# Tuning an antibody Fv against an acylphosphatase

A lone tyrosine sits in a loop of this Planctomycetota acylphosphatase, just ahead of a helix crowded with aspartates. That corner of the protein is the site addressed by our binder, an antibody Fv.

The target: MVNSKLEKTAKHIIFIGRVQGIGFRFTALNIANRCQLTGLVRNLSDGSVEMIANGYPDDIDDCVRDIKESFAGYIRETRIEEITPKTEYKDFKITF

The starting Fv: VH: QVQLQESGGGLVQPRGSLKLSCAASGFEFEYFTMNWVRQAPGKGLEWVARIRTKRQNYATYYADSVRDRFTISRDDSQSMLYLQMNNLKTEDTGIYYCVRSLTMYIFLYWGQGTTLTVSS VL: DIQLTQSPSSLAVSAGEKVTMNCKSSQNLYDDVLGENLLAWYRQKPGQSPKLLIYWGSTRHSGVPDRFTGSGSGTDFTLTISSVQAEDLAVYYCKQSRNLPTFGGGTKLEIK

In silico complex, binder last:
């Protein structure tokens, strides 16, 4: 039996590079909302940016591609891991 | 459960037209990229067309072999996928599968197929 | 278009034997945005629709037995069945999604 919750997924994403202090999180928030995702984006103490994105697979992939396109030349490395969907996220927020 | 049920196949003469349908159920159809894939008798698989979702403005893509002859479309309110096929050729003969992607890069669910025969 | 060449075109083995089949792409299939090789493997049993086995070169789809292993990267990919079973009688196709999708010609596996 397959239902709509089984069709959504979640990804944990780390953006590495010159990604803090350049409007990254605000842009990521706008892109994630346009892609109808829930989750969070936040700065990490090592200078990277963490994103948790929940939603339909195509939407998550589009979001990652749009973020990387918007910040071409600033992102040195992106690490992406599939994780268990988090239903507790009701929207997409910048967190601290 | 995800179900994809194609219909509308049949026997058509060259340069004729036919419209295939695919009824989808068991998932939120409007949020998934859909494809048509075909298979000529005794041959391999050939991707035919793709249509993205409303968020992507229903963008469409076609294999060169069918460009300008085939039109893919969808009706999200009825969970239906369509393939309008015009100016048919004998090489269009085959089984046509309705395919739901997991992402646009990964085909996940396939229907049973409907058979098109283009013959004089 | 990106061409995929599968080899061998057919083979026959006894149950329990190891099978290796290859898929070679005319272009590199690694997508550095997603960090994945955009190559998938499908199995089509006689009279049935294709089913997904492996995506991103080496990731097994849910429910696919451990005996199926995808490996390789870039332009050269391999599907291995470690101990073939009778139900593995099928044609196996690779497919790329780096550009508009194309399939390999298939490898037909028969069980003696």
């Amino acid at each position: 039996m397959v239902n709509s919750k089984l069709e959504k997924t979640a990804k944990h994403i780390i953006f590495i590079g010159r990604v803090q202090g350049i409007g990254f999180r605000f842009t990521a928030l706008n892109i994630a909302n346009r892609c109808q995702l829930t989750g969070l984006v936040r700065n990490l103490s090592d200078g990277s940016v963490e994103m948790i994105a929940n939603g339909y697979p195509d939407d998550i992939d589009d979001c990652v591609r749009d973020i990387k396109e918007s910040f071409a030349g600033y992102i040195r490395e992106t690490r992406i891991e599939e994780i268990t969907p988090k239903t507790e996220y009701k929207d997409f927020k910048i967190t601290f | 459960q995800v179900q994809l049920q194609e219909s509308g196949g049949g026997l058509v003469q060259p340069r004729g037209s036919l419209k295939l349908s695919c009824a989808a159920s068991g998932f939120e159809f409007e949020y998934f990229t859909m494809n048509w894939v075909r298979q000529a008798p005794g041959k391999g698989l050939e991707w035919v067309a793709r249509i993205r979702t409303k968020r992507q403005n229903y963008a469409t893509y076609y294999a060169d072999s069918v460009r300008d002859r085939f039109t893919i479309s969808r009706d999200d309110s009825q969970s239906m996928l369509y393939l309008q096929m015009n100016n048919l050729k004998t090489e269009d003969t085959g089984i046509y599968y309705c395919v739901r992607s997991l992402t646009m890069y990964i085909f996940l669910y396939w229907g049973q197929g409907t058979t098109l025969t283009v013959s004089s | 278009d990106i061409q995929l060449t599968q080899s061998p075109s057919s083979l026959a083995v006894s149950a329990g034997e190891k099978v290796t089949m290859n898929c070679k792409s005319s272009q590199n299939l690694y997508d550095d945005v997603l960090g994945e090789n955009l190559l998938a493997w499908y199995r089509q049993k006689p009279g049935q629709s294709p089913k997904l086995l492996i995506y991103w070169g080496s990731t097994r789809h849910s429910g696919v037995p451990d005996r199926f292993t995808g490996s390789g990267s870039g332009t050269d990919f391999t599907l291995t069945i470690s101990s073939v079973q009778a139900e593995d009688l099928a044609v196996y196709y690779c497919k790329q999604s780096r550009n508009l999708p194309t399939f390999g010609g298939g490898t037909k596996l028969e069980i003696k």

All the structures here are predictions, and every verdict on binding is computed from them rather than measured. Binder residues carry VH or VL and are numbered sequentially along each chain; residues without a prefix are the target's.

At the start, the VH loops cover E7, Y56 and the helix bearing P57, D58, D59 and D62. The first VL loop meets the same helix farther along, at D61, R65 and K68. At each step, a script applies one or two swaps to the parent sequence, meaning the best design so far.

1. What does VH R55L + VH R100N do? VH R55 lies against C35 and Q36 and forms salt bridges with D59 and D62, while VH R100 pairs with E7. The variant is a poorer predicted binder, and the parent stays. No reliable pose emerges, so the new contacts are unknown. Removing positive charges that face acidic residues is a plausible cause, though the swaps cannot be judged separately.

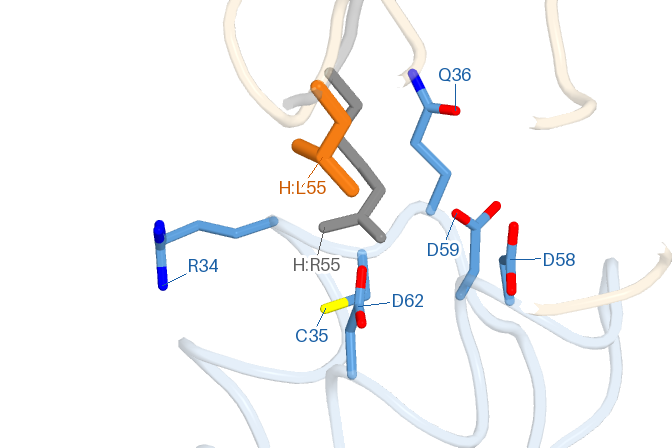
VH R55L overlaid on the parent's pose near Q36, D59 and D62, with the old side chain gray, the new one orange and target residues blue. These views use one predicted model apiece and draw its polar contacts as dashes; the description keeps to bonds found in a majority of the models.

2. How about VH R55Q + VH M104E? The arginine is the same partner of D59 and D62, and VH M104 hydrogen-bonds to D58 through its backbone. The modelled interaction gets weaker, and both swaps are dropped. The complex is too uncertain to read, but losing a positive charge and adding a negative one probably suits this acidic helix badly.

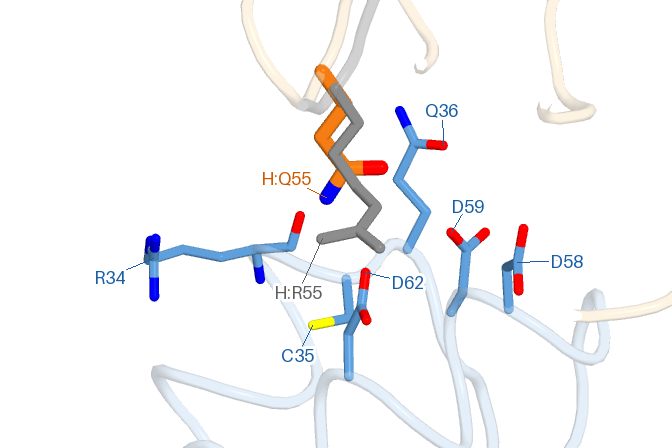
VH R55Q overlaid on the parent's pose, near Q36, D59 and D62.

3. What happens with VL L38F? This CDR-L1 leucine has no consistent contact with the target. The swap is a large predicted gain and enters the parent sequence. The phenylalanine only grazes R65, while VL L34 picks up V64 and VH L102 loosens against P57. Such small shifts hardly explain the result; the ring may help by bracing its own loop.

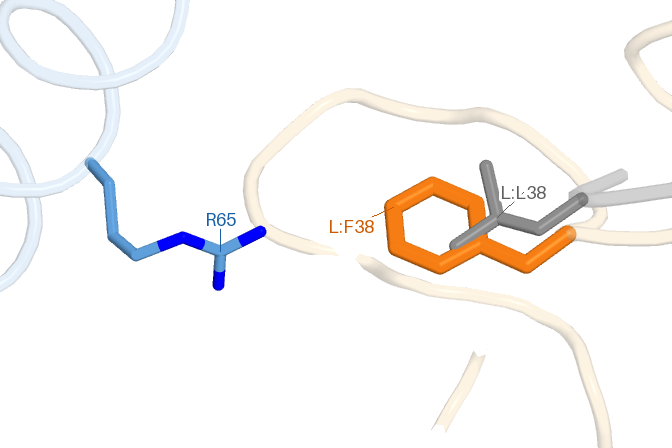
VL L38F beside the target's R65.

4. Where does VH Y31I + VH Y105D lead? VH Y31 rests on Y56, and VH Y105 hydrogen-bonds to R65. The pair is predicted to diminish binding sharply and is set aside. The model settles on no trustworthy arrangement. An aspartate might seem a natural partner for R65, but it is much shorter than tyrosine and brings negative charge toward an acidic helix. The ring lost beside Y56 could matter too.

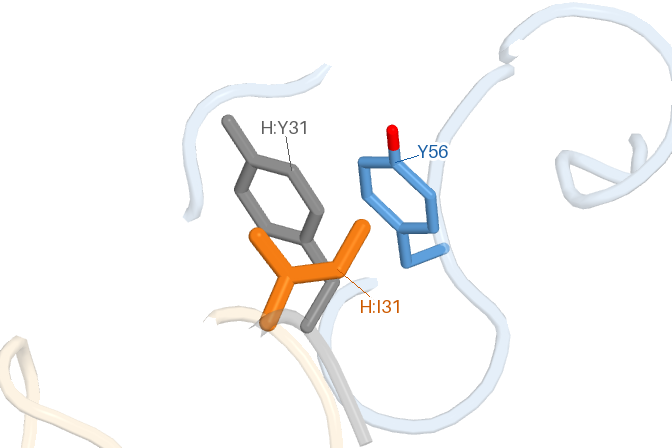
VH Y31I overlaid on the parent's pose, next to Y56.

5. What comes of VH M104Q + VL G35L? The methionine has its backbone bond to D58, and the glycine makes no lasting contact. This is a better predicted binder, so both swaps carry forward. VH Q104 keeps the backbone bond and also nestles against D58. VL L35 reaches T78 and I80 on a target strand, and VL V33 adds V64, although VH E28 eases off Y56. The new hydrophobic contact is an appealing explanation, but either swap could be responsible.

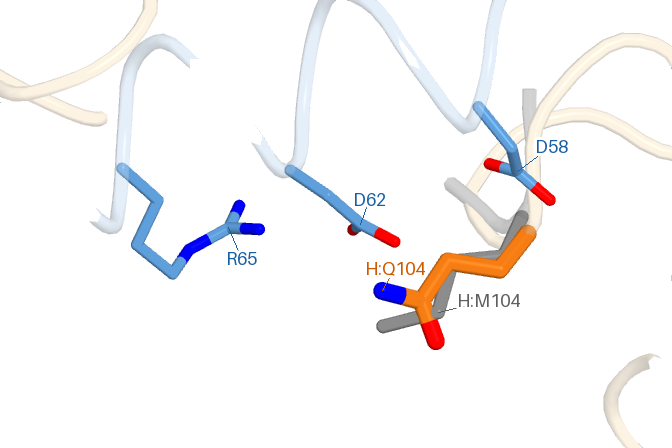
VH M104Q with the target's D58, D62 and R65.

6. How does VH R55Y fare? Here the arginine that spans C35, Q36, D59 and D62 is changed by itself. The result is a large predicted loss, leaving the parent in place. The tyrosine touches Q36 and hydrogen-bonds to it, but the salt bridges are gone, and VL V33 slips off V64. Together with steps 1 and 2, this suggests that the position needs its positive charge.

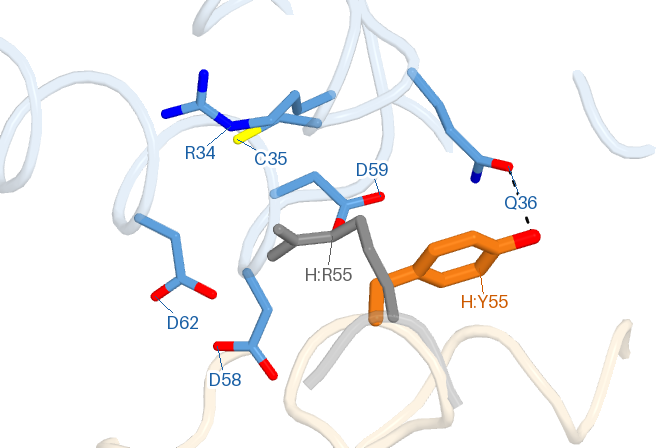
VH R55Y among C35, Q36, D59 and D62.

7. What is the effect of VH L102S? In the current parent, this CDR-H3 leucine only brushes P57. The swap is computed to be strongly unfavorable and is not kept. With no dependable pose, the contacts offer no explanation. Perhaps a bulky side chain here supports the loop or shields P57 in a way that serine cannot.

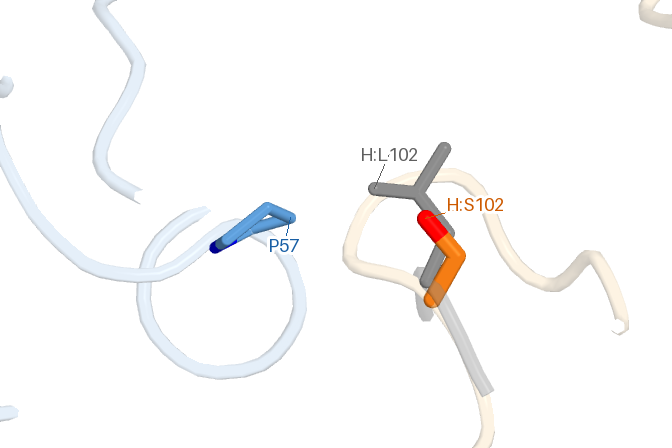
VH L102S overlaid on the parent's pose, beside P57.

8. What about VH F27L + VH T103L? VH F27 has no regular partner on the target, while VH T103 sits against P57. The modelled interaction gets much weaker, and the parent stands. The docking is uncertain, so any reason is a guess. Leucine may crowd the start of the target helix, or losing the phenylalanine may reshape CDR-H1.

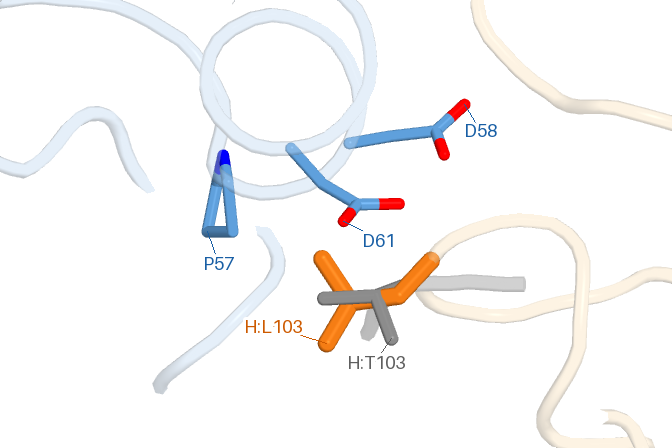
VH T103L with P57, D58 and D61.

9. How does the Fv respond to VH Y31D + VH R52F? The tyrosine lies on Y56, and VH R52 by now forms salt bridges with both D58 and D62. Predicted binding falls steeply, so neither swap survives. No convincing pose is found. The pair removes a ring from beside Y56 and makes the Fv more negative opposite an acidic surface, and either effect could hurt.

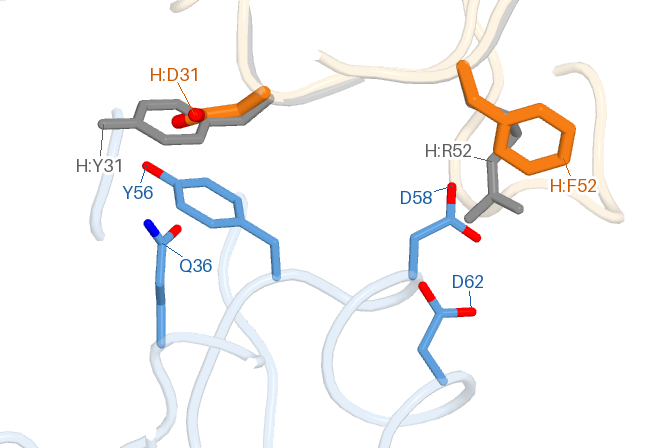
VH Y31D + VH R52F overlaid on the parent's pose, with Q36, Y56, D58 and D62.

10. What follows from VH Y105D + VL L35I? VH Y105 hydrogen-bonds to R65, and VL L35 covers T78 and I80. The combination is a much poorer predicted binder and is discarded. The aspartate finds no stable partner, not even R65, and the isoleucine merely skims K68, T78 and I80. VL L34 gains R65 as VL V33 loses V64. Both replacements seem to lack reach. VH Y105D has now appeared in two unfavorable pairs, which makes it suspect without isolating it.

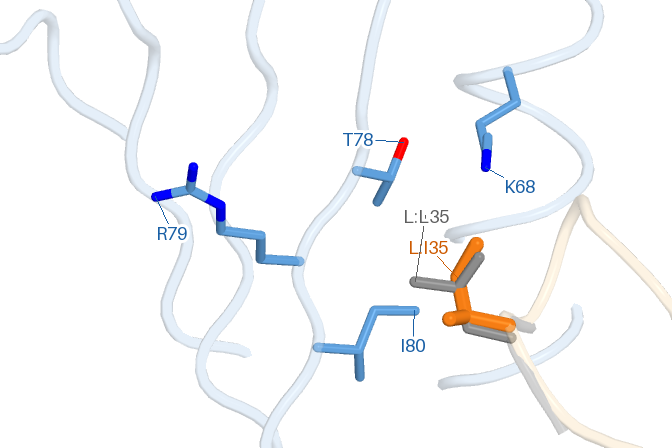
VL L35I near K68, T78 and I80.

11. What do VH Q56L + VH L102Y bring? The glutamine hydrogen-bonds to D62, and the leucine is in marginal contact with P57. The pair is predicted to boost binding and becomes part of the parent sequence. VH Y102 settles on P57 and hydrogen-bonds to E82, whereas VH L56 hardly meets D62. At E7, the salt bridge from VH R100 gives way to a backbone hydrogen bond involving VH E28. The tyrosine's size and hydroxyl look like the source of the gain, but it is never tested alone.

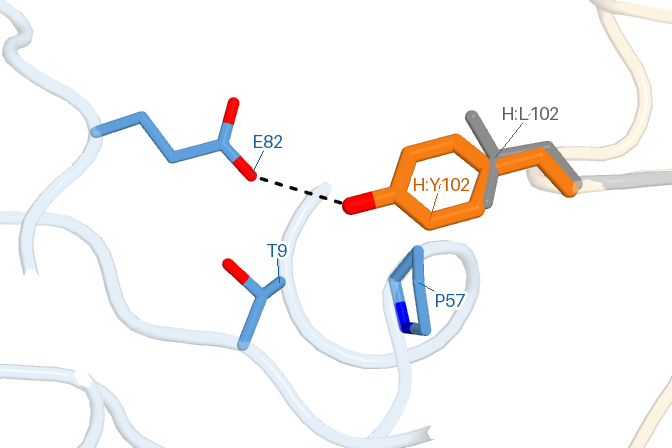
VH L102Y with T9, P57 and E82.

12. Does VH T103S change anything? The threonine is in contact with P57. Predicted binding is essentially unchanged, and the parent keeps its threonine. Serine touches P57 as well, so the extra methyl group appears to contribute little.

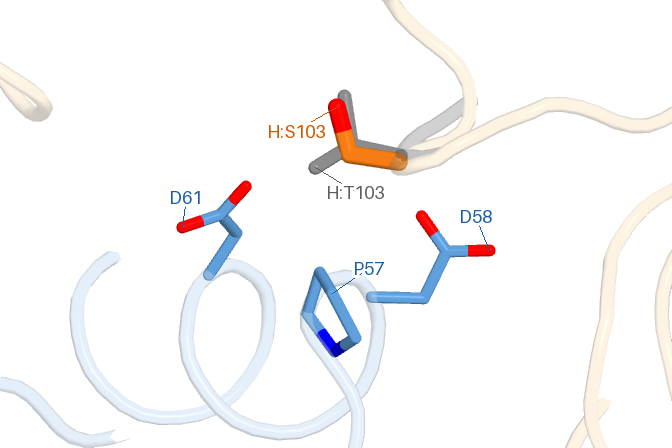
VH T103S next to P57, D58 and D61.

13. How does VH Y102D + VH T103I turn out? Both old residues lean on P57, and the tyrosine also bonds to E82. This is a large predicted loss, and the parent is retained. The new side chains cannot be placed with confidence. Aspartate would remove the ring and put a negative charge toward E82, while isoleucine may be too bulky for a spot that accepts threonine and serine.

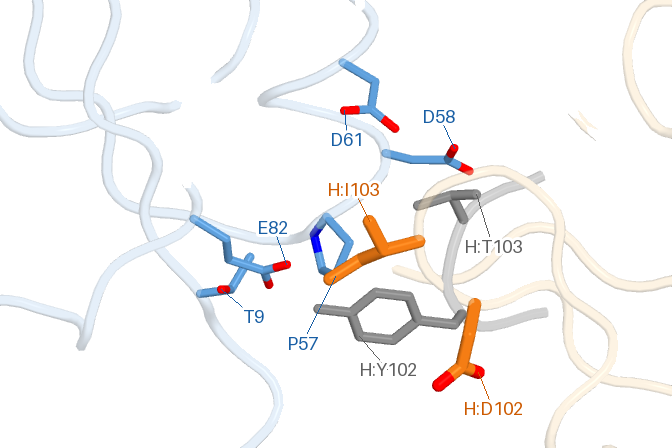
VH Y102D + VH T103I overlaid on the parent's pose, with P57, D58, D61 and E82.

14. What results from VH Y31H + VL H61A? The tyrosine rests on Y56, while the CDR-L2 histidine has no persistent target contact. The modelled interaction is about as strong as before, so the parent stays. VH H31 still lies against Y56, and VL A61 remains out of contact. A smaller aromatic ring appears able to do the tyrosine's job.

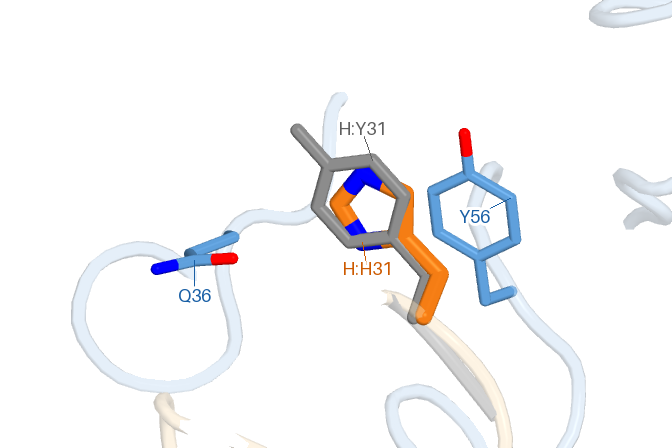
VH Y31H near Q36 and Y56.

15. And VH Y31L + VH F32V? Both rings touch Y56, and VH F32 also meets E7. The pair is computed to be unfavorable and is left behind. VH L31 holds on to Y56, but VH V32 contacts L6 instead of its old partners. VH V2 picks up S4, VH E28 moves away from E7, and VH Y102 loses its bond to E82. The smaller side chains probably let this edge of the interface shift.

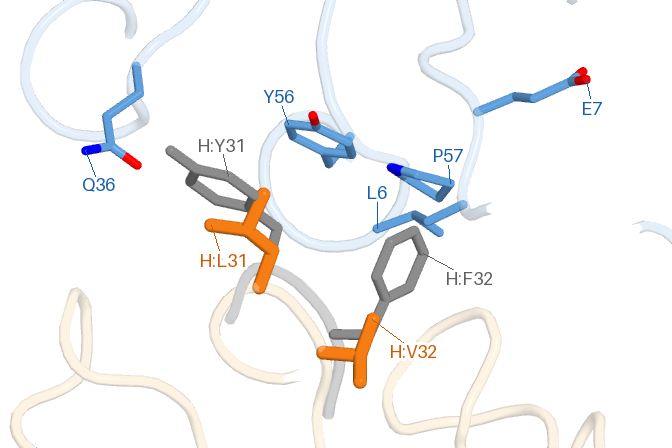
VH Y31L + VH F32V with L6, E7, Y56 and P57.

16. What does VH R52H do by itself? The arginine forms salt bridges with D58 and D62. The modelled interaction weakens greatly, and the swap is rejected. There is no credible pose to inspect, but histidine is shorter and mostly uncharged at neutral pH, so it is unlikely to bridge those aspartates. The same missing charge could account for step 9.

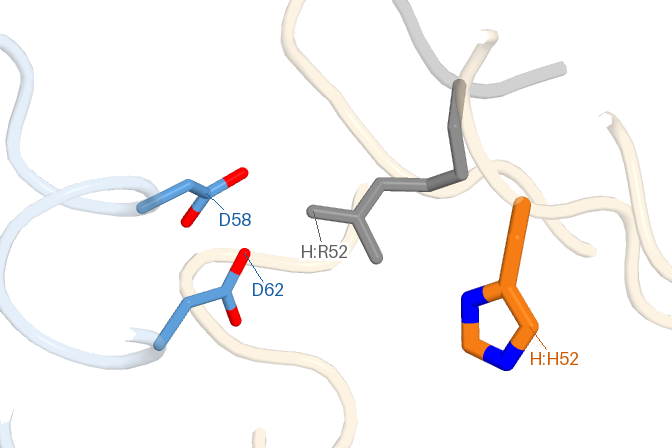
VH R52H overlaid on the parent's pose, facing D58 and D62.

17. How do VH T103S + VL P101D behave together? The threonine touches P57, and the CDR-L3 proline makes no sustained contact. The outcome is a predicted tie, which leaves the parent as it is. The serine now lightly brushes P57, D58 and D61, and VH Q104 no longer presses on D58. VL D101 stays clear of the target, which may be why this added negative charge is tolerated.

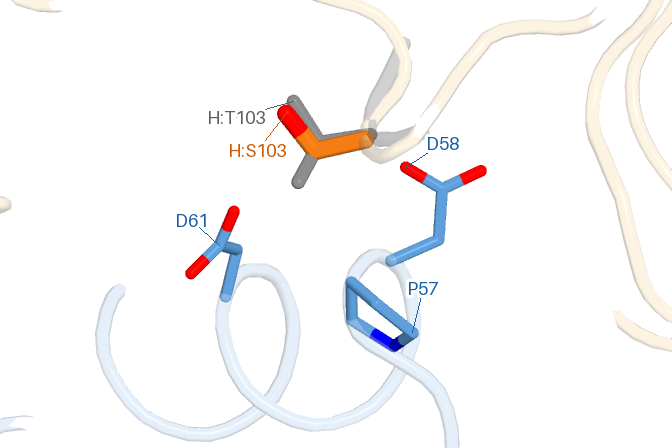
VH T103S alongside P57, D58 and D61.

18. What is the verdict on VH F107L? This CDR-H3 phenylalanine has no stable contact with the target. The swap is computed to be roughly neutral and is not adopted. Leucine makes no contact either. VH R100 regains its salt bridge with E7 as VH E28 loses its backbone bond there, so the two arrangements may be nearly interchangeable.

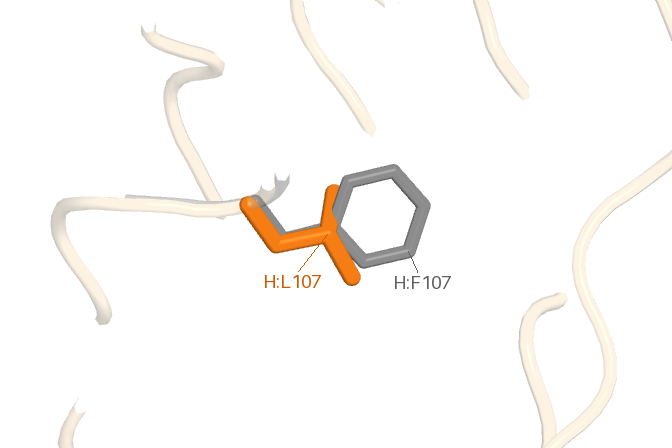
VH F107L, with no target residue close enough to be drawn.

The best design overall is the one from step 11. It carries VH Q56L + VH L102Y + VH M104Q + VL G35L + VL L38F, has a confidently modelled interface, and is a far better predicted binder than the starting Fv.

The final Fv: VH: QVQLQESGGGLVQPRGSLKLSCAASGFEFEYFTMNWVRQAPGKGLEWVARIRTKRLNYATYYADSVRDRFTISRDDSQSMLYLQMNNLKTEDTGIYYCVRSYTQYIFLYWGQGTTLTVSS VL: DIQLTQSPSSLAVSAGEKVTMNCKSSQNLYDDVLLENFLAWYRQKPGQSPKLLIYWGSTRHSGVPDRFTGSGSGTDFTLTISSVQAEDLAVYYCKQSRNLPTFGGGTKLEIK

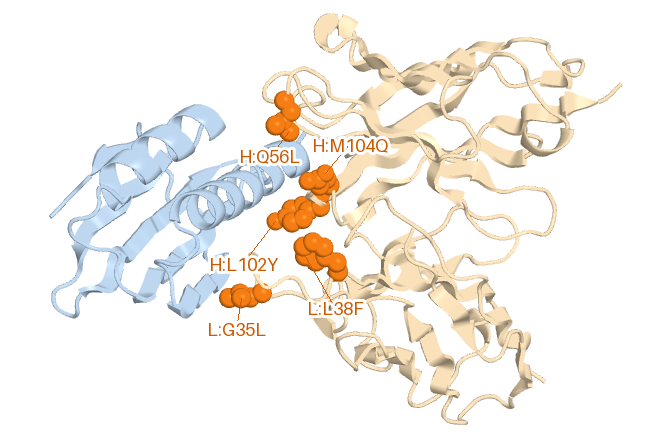
The whole final complex, with the target pale blue, the binder pale orange and the side chains that differ from the start as orange spheres.

So what does this target want? Above all, the predictions favor long, positively charged side chains facing D58, D59 and D62. VH R52 and VH R55 fill that role, and replacing either one alone brings a large predicted loss.

Around this charged core, the models favor aromatic rings: VH F32 and a tyrosine or histidine at VH 31 against Y56, VH Y102 on P57 and reaching E82, and VH Y105 at R65. Most of that evidence comes from paired swaps. VH 103 seems best kept small, as threonine or serine, and the neutral VH Q104 fits beside D58.

On the VL side, phenylalanine at VL 38 is the only single swap with a predicted gain, despite its faint contact. VL V33, VL L34 and VL L35 give hydrophobic cover to V64, T78 and I80, while VL D31 pairs with R65.

The predictions argue against removing the CDR-H2 arginines, shrinking VH 102, or stripping both rings from VH 31 and VH 32. They also caution against new acidic residues at the VH contact positions, since every variant carrying one is a poorer predicted binder.